# Designing a minibinder for a MarR-type protein

A tryptophan sits on one helix of the target site, beside a short loop and a second helix that mixes leucine and threonine with several arginines. The target is an HTH marR-type domain-containing protein from Micrococcales, and the binder is a 65-residue miniprotein. Every structure and binding outcome here is computed, and none is measured at the bench.

Target sequence: MSTVSDVSPADWELWRDYFRGARELGTALDRRLQDDAGISHPDYMLMLSLWEAPQHSLRTGELAEQLAWEKSRVSHQVSRMEARGLVVRRECETDARGVWVELTPEGSRLLLRATRDHTDAIREWFVDLLDDDEKRALSAIAKRMRATLGTACAEAVPPEAEARTGDAA

Starting binder: GLSAYQRQIVQDVIDLVDEDKENGEKSFAFYAGIVQYFLRKSFSEEERKELLKELLKEFEKWKKR

Here is the predicted structure of the unmutated complex.
Amino acid sequence: MSTVSDVSPADWELWRDYFRGARELGTALDRRLQDDAGISHPDYMLMLSLWEAPQHSLRTGELAEQLAWEKSRVSHQVSRMEARGLVVRRECETDARGVWVELTPEGSRLLLRATRDHTDAIREWFVDLLDDDEKRALSAIAKRMRATLGTACAEAVPPEAEARTGDAA
Amino acid sequence: GLSAYQRQIVQDVIDLVDEDKENGEKSFAFYAGIVQYFLRKSFSEEERKELLKELLKEFEKWKKR
């Protein structure tokens, strides 16, 4: 009860600014991805899921799970992308559990090329706006939100600040 | 060695570097880096090291062309 009544005007403004800023950033990134690579954000997410998987392939059920999409949405998206030569479906005659989706070589190269341009946009419009303290705080906030909500969000954008695993290669 | 799928990754990176040959070193560093990052969940550290060795080998060949 008290939690509902605890949203101050300042906290309301904080939420509004965050929500609108994040939405505008997402819209700008999606537009630039389309302009630079000719693909939509759903195209990119699906291709990234495949690219990260062994053999650049996943079953449609696995794609649905990773993307948090209904299976029918996955099927329709795959059909559109197959028509564009970005992915192919493979059916196993002996495996009744389903259809594999695999990136084509063209799809794989397009994903890598698109990621270069996408990373530049993320650096320009997100990473470069933050100092080290802000990056640290934002990382902690994002982790708390994900833990509280119990849902893994899709990582549509490679976080360069998390390149701790990139261990400065 | 590398599987055919892994060799295709190497070839894709080299092809992309060749598309931007004026910036070959920078381009290679970027694409090799994102490949390493994208594969962190599905490849072991050893598999990623082996892939990187082949990437570097093919990049040296590319530089000599």

The binder's first helix lays Y5 and I9 against the target's W51 and nearby loop, while D12, L16 and E19 follow the arginine-bearing helix. From the binder's second helix, F30 and Y31 meet target R116, and F38 meets target W51. Each variant is built from, and compared with, the best design so far, called the working design.

1. It seems from the prediction that L16→D/F38→Q is strongly unfavorable to binding. In the starting binder, L16 rests on target L112 and R113, and F38 on target L48, W51, E52 and T115. The variant cannot be placed reliably, so its contacts are unknown. Polar side chains plausibly suit these largely nonpolar patches badly, but the two mutations cannot be judged separately. Both are dropped.

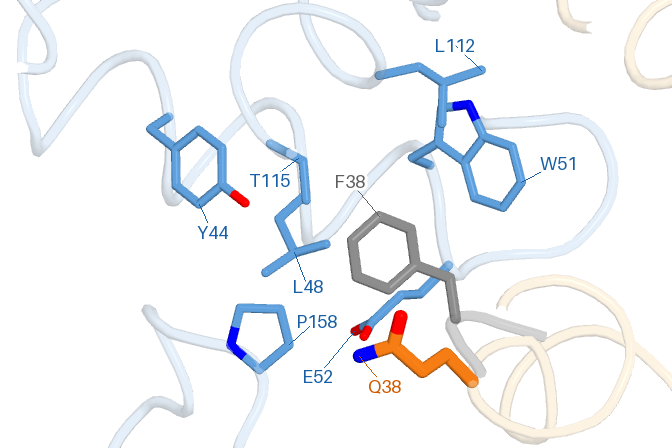
F38→Q, laid onto the earlier pose near target L48, W51 and L112, with the old side chain gray, the new one orange and target residues blue. Here and below, any dashes link polar atoms that lie close in one sampled model; a bond that most other predictions lack is treated as absent in the text.

2. In silico, I9→T/D12→E should lower affinity. Binder I9 touches target W51 and H56, whereas the smaller threonine reaches only W51. Glutamate at binder position 12 keeps the hydrogen bond to target S108 and still touches R109, but loses the salt bridge to it. Binder Y5 also leaves target P54 and gains a hydrogen bond to E102. Either mutation could be responsible, and neither is kept.

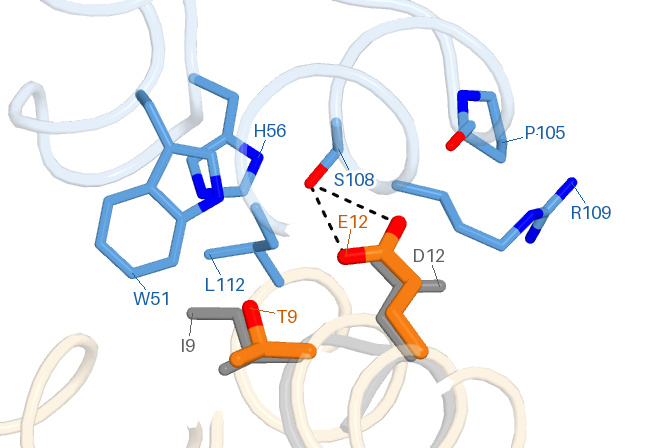
I9→T and D12→E with target W51, H56, S108 and R109.

3. S27→A is expected to strengthen the complex. The binder's serine hydrogen-bonds to target R116, which alanine only grazes, so the contacts do not explain the gain. One possibility is that alanine, a better helix former, steadies the second helix, while an exposed hydrogen bond is worth little in competition with water. A27 joins the working design.

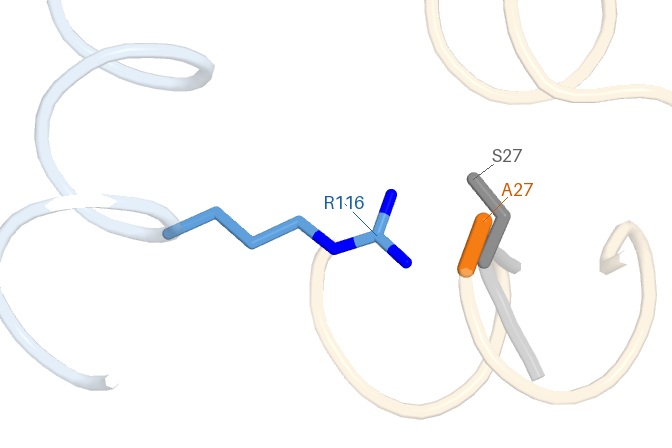
S27→A beside target R116.

4. For F30→M/F38→Y, the model expects binding to fall sharply. Binder F30 lies across target T115, R116 and T119, and methionine retains only R116. Tyrosine at binder position 38 keeps most of the phenylalanine's partners but misses target L112. Elsewhere, binder I9 loses target W51 and binder I34 gains target R116. Poorer packing is a likely cause, though this pair cannot show which position matters more. The working design stays as it is.

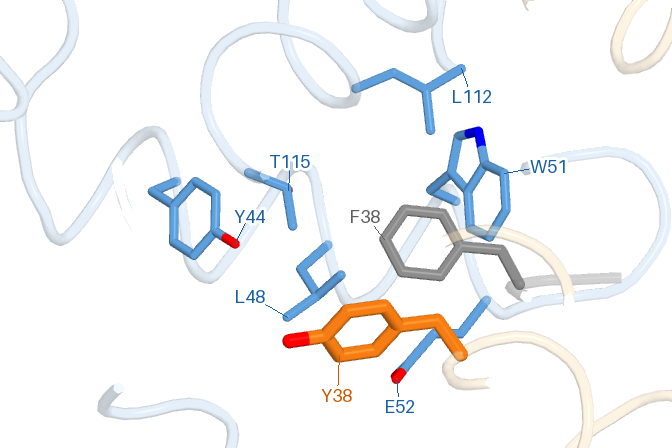
F38→Y among target Y44, L48, W51, E52, L112 and T115.

5. For the E19→W/F38→G variant, predicted binding deteriorates badly. The mutations remove the binder glutamate that pairs with target R113 and the ring that nestles against target L48, W51 and L112. No trustworthy bound arrangement emerges. Glycine would leave a gap and tends to loosen helices, but the lost charge pair may matter too. Neither mutation goes forward.

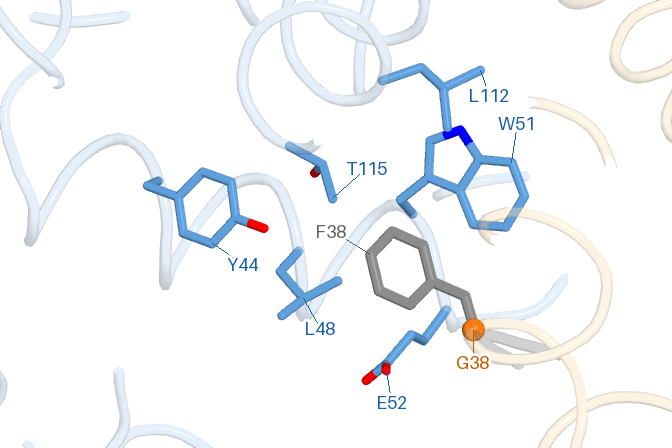
F38→G, laid onto the earlier pose, with target L48, W51 and L112.

6. Relative to the working design, F30→L is predicted to make a much poorer binder. Leucine holds on to target R116 but not T115 or T119, and binder D20 loses its salt bridge to R116. This single mutation suggests that being hydrophobic is not enough here: a broad, flat ring seems necessary to span the arginine and its neighboring threonines. F30 stays.

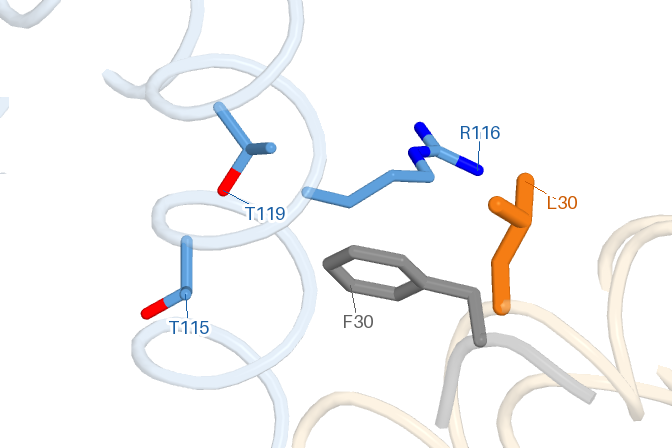
F30→L against target T115, R116 and T119.

7. Y31→W appears strongly unfavorable to binding in the model. The binder's tyrosine contacts target L112 and R116. Tryptophan keeps both and adds R113, while binder K41 gains a salt bridge to target E52. These contacts do not account for the loss, a reminder that touching more of the target need not mean fitting it better. Y31 is retained.

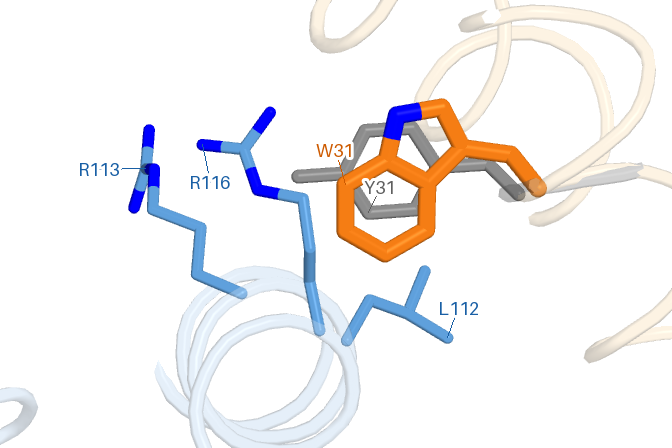
Y31→W with target L112, R113 and R116.

8. In silico, D15→T/F38→Y should leave affinity about the same. Binder D15 only brushes target R109, whereas threonine settles against it. The new tyrosine again misses target L112, but keeps L48, W51, E52 and T115 and hydrogen-bonds to Y44. Tyrosine thus looks tolerable, which points toward F30→M as the main problem in variant 4, although T15 could be masking a cost here. The working design is unchanged.

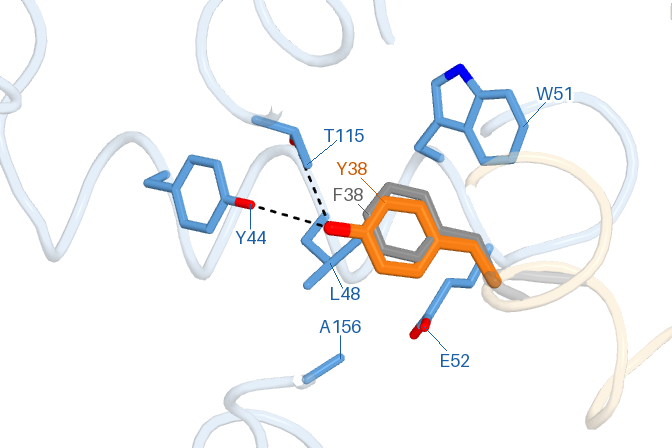
F38→Y, with the old binder laid onto the new pose, near target Y44, L48 and W51.

9. F30→N/I34→L is expected to weaken the complex greatly. Asparagine makes no lasting contact where binder F30 covers target T115, R116 and T119. Leucine at binder position 34 keeps the isoleucine's contact with target T115 and adds R116. Given variant 6, the missing ring is the likelier cause, though it is not isolated here. The pair is discarded.

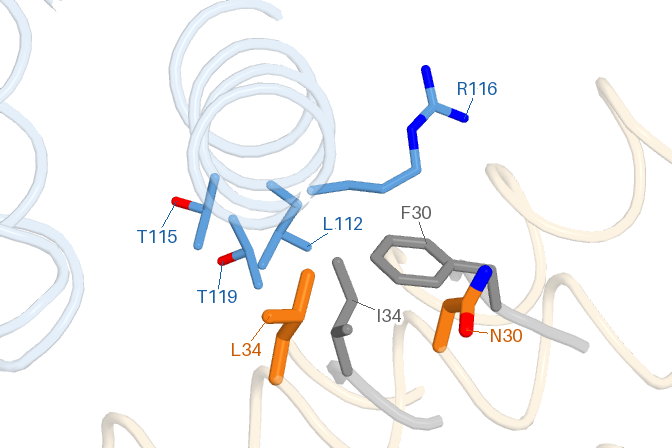
F30→N and I34→L with target L112, T115, R116 and T119.

10. For K26→E/Q36→L, the model expects binding to rise. Neither position touches the target steadily, before or after. Nearby, binder V35 gains target L112 and binder F38 loses target T115, which offers no clear explanation. A more negative binder may suit the arginine-rich site, or leucine may support the helix, but both ideas are conjecture. The two mutations enter the working design together.

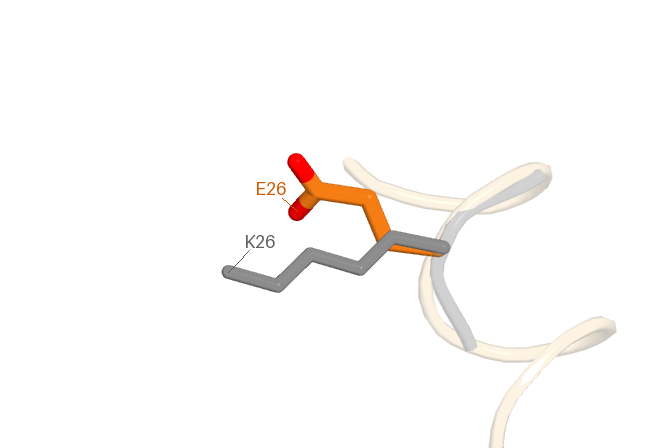
K26→E, with no target residue close enough to be drawn.

11. For the S42→T variant, computed binding persists roughly unchanged. In the working design, binder S42 only skims target E52, and threonine does the same, while binder F38 regains target T115. The extra methyl group seems to matter little at this edge of the interface. Serine stays.

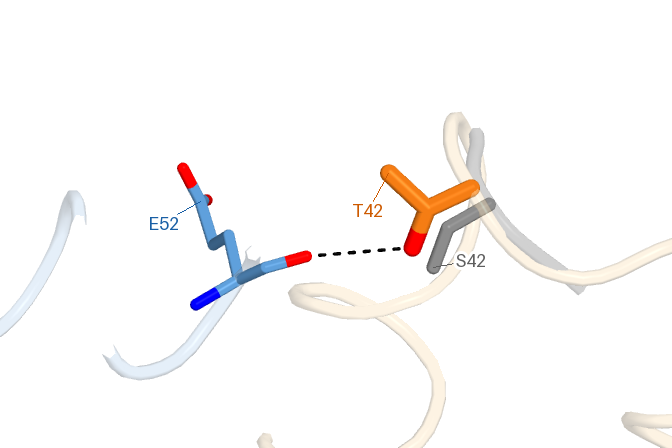
S42→T next to target E52.

12. Compared with the working design, Y5→N gives a far poorer binder in the prediction. The binder's tyrosine lies along P54, Q55 and H56 of the target loop, and asparagine replaces that packing with a hydrogen bond to H56. The binder also shifts: its F30 loses target T115 and T119, and its F38 moves from target L48 toward those threonines. The tyrosine ring may help hold the whole interface in register, and it is kept.

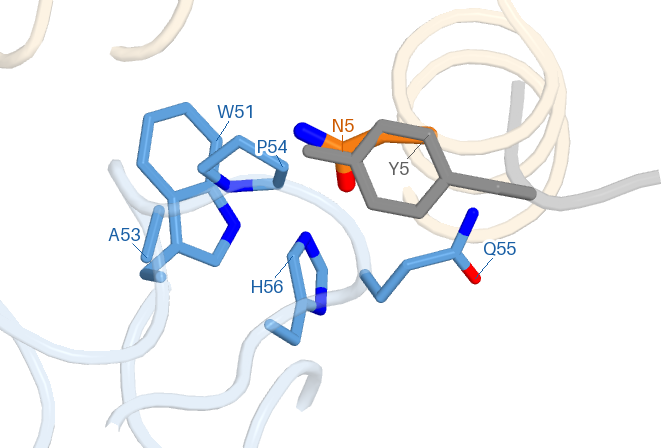
Y5→N with target W51, P54, Q55 and H56.

13. F30→L, now placed in a working design carrying E26 and L36, again seems strongly unfavorable to predicted binding. As before, leucine reaches only target R116, and binder D20 loses its salt bridge. This time the binder moves, its Y31 and I34 making new contacts with target R116 and its F38 trading target E52 for T115. The rearrangement apparently cannot make up for the ring, so F30 remains.

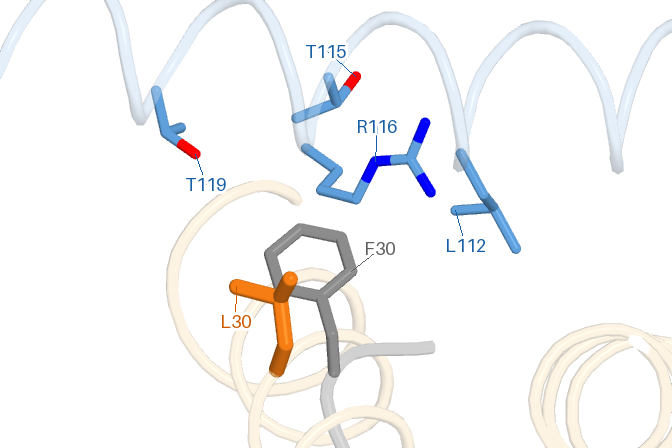
F30→L with target L112, T115, R116 and T119.

14. In silico, F38→I should lower affinity steeply. Isoleucine keeps target L48, W51 and E52 but loses L112. A new salt bridge from binder D15 to target R109 and a hydrogen bond from binder S42 to the backbone of target E52 do not compensate. Tyrosine also misses L112 in variant 8 without an overall penalty, so the likelier problem is replacing a flat ring with a shorter, branched side chain. F38 stays.

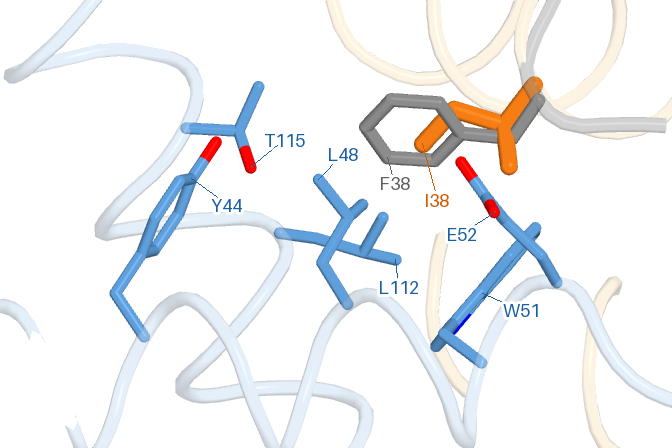
F38→I among target L48, W51, E52 and L112.

15. E19→M/F30→K is expected to weaken the complex. Methionine gives up the binder's salt bridge to target R113 and finds no stable partner. Lysine loses target T115 and T119 and lies against R116, bringing like charges together, though it also forms a salt bridge with target D120. That bridge might explain why the drop is milder than in other F30 variants, but the two mutations are entangled. Both are dropped.

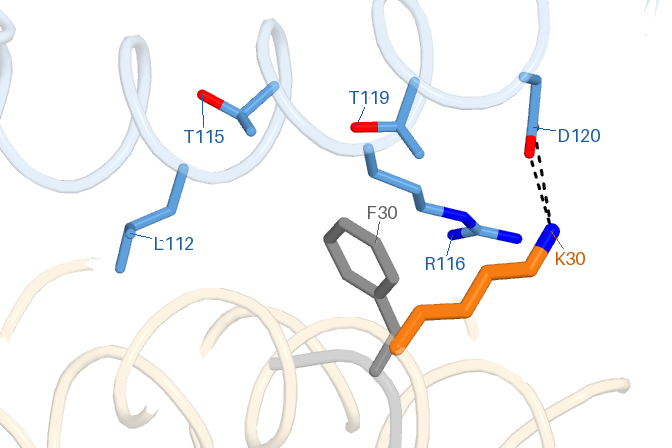
F30→K with target T115, R116, T119 and D120.

16. Relative to the working design, I34→L/L39→A is predicted to make a better binder. Binder I34 touches only target T115, while leucine also reaches L112. Alanine at binder position 39 largely gives up the old contact with target W51. Target E52 loses binder F38 but gains a salt bridge with binder K41 and a backbone hydrogen bond with binder S42. Leucine may fit better, or alanine may let the helix settle differently, so neither gets sole credit. Both are kept.

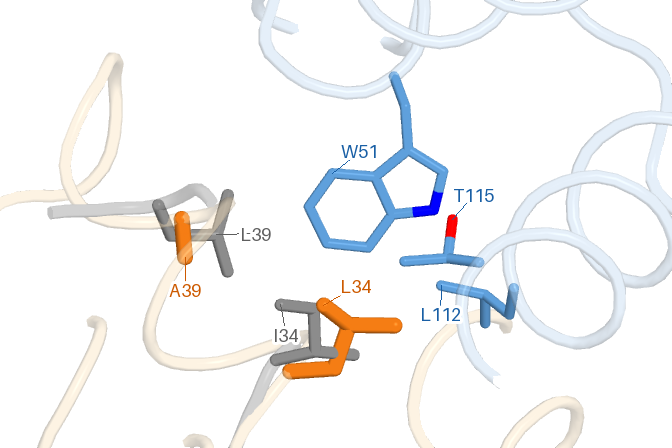
I34→L and L39→A with target W51, L112 and T115.

The best design overall carries K26→E/S27→A/I34→L/Q36→L/L39→A. It is predicted to bind far better than the starting binder, and its interface is modelled with confidence.

Final binder: GLSAYQRQIVQDVIDLVDEDKENGEEAFAFYAGLVLYFARKSFSEEERKELLKELLKEFEKWKKR

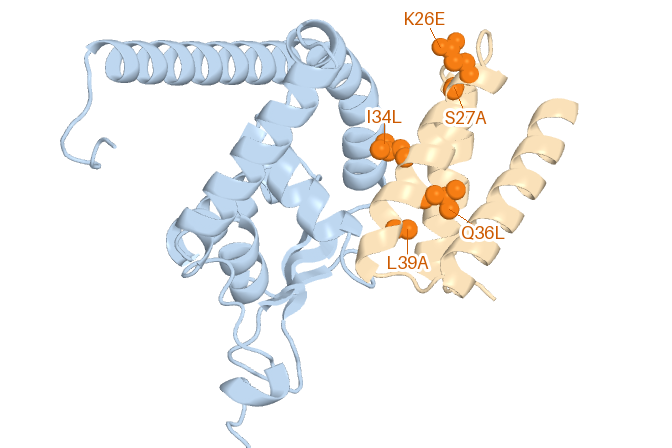
The whole final complex, with the target pale blue, the binder pale orange and the side chains that differ from the start as orange spheres.

So what does this target want? The predictions favor a set of well-fitted aromatic side chains on the binder: Y5 along the target's P54–H56 loop, F30 across target R116 and T119, Y31 by target L112 and R116, and F38 against target L48, W51 and L112. Tyrosine may also serve at position 38. Between these rings, the favored design covers target W51 and L112 with its aliphatic I9, L16, L34 and V35.

Complementary charges line that patch. Binder D12, E19 and D20 pair with target R109, R113 and R116, and binder K41 with target E52, although no variant isolates the worth of these pairs. The predicted gains all come from the second helix with the rings left intact: alanine at 27, E26 together with L36, and L34 together with A39.

The predictions argue against non-aromatic replacements at binder positions 5, 30 and 38, even hydrophobic ones at the latter two, and against enlarging Y31 to tryptophan. In these models, a new hydrogen bond or salt bridge does not repay the loss of a well-placed ring.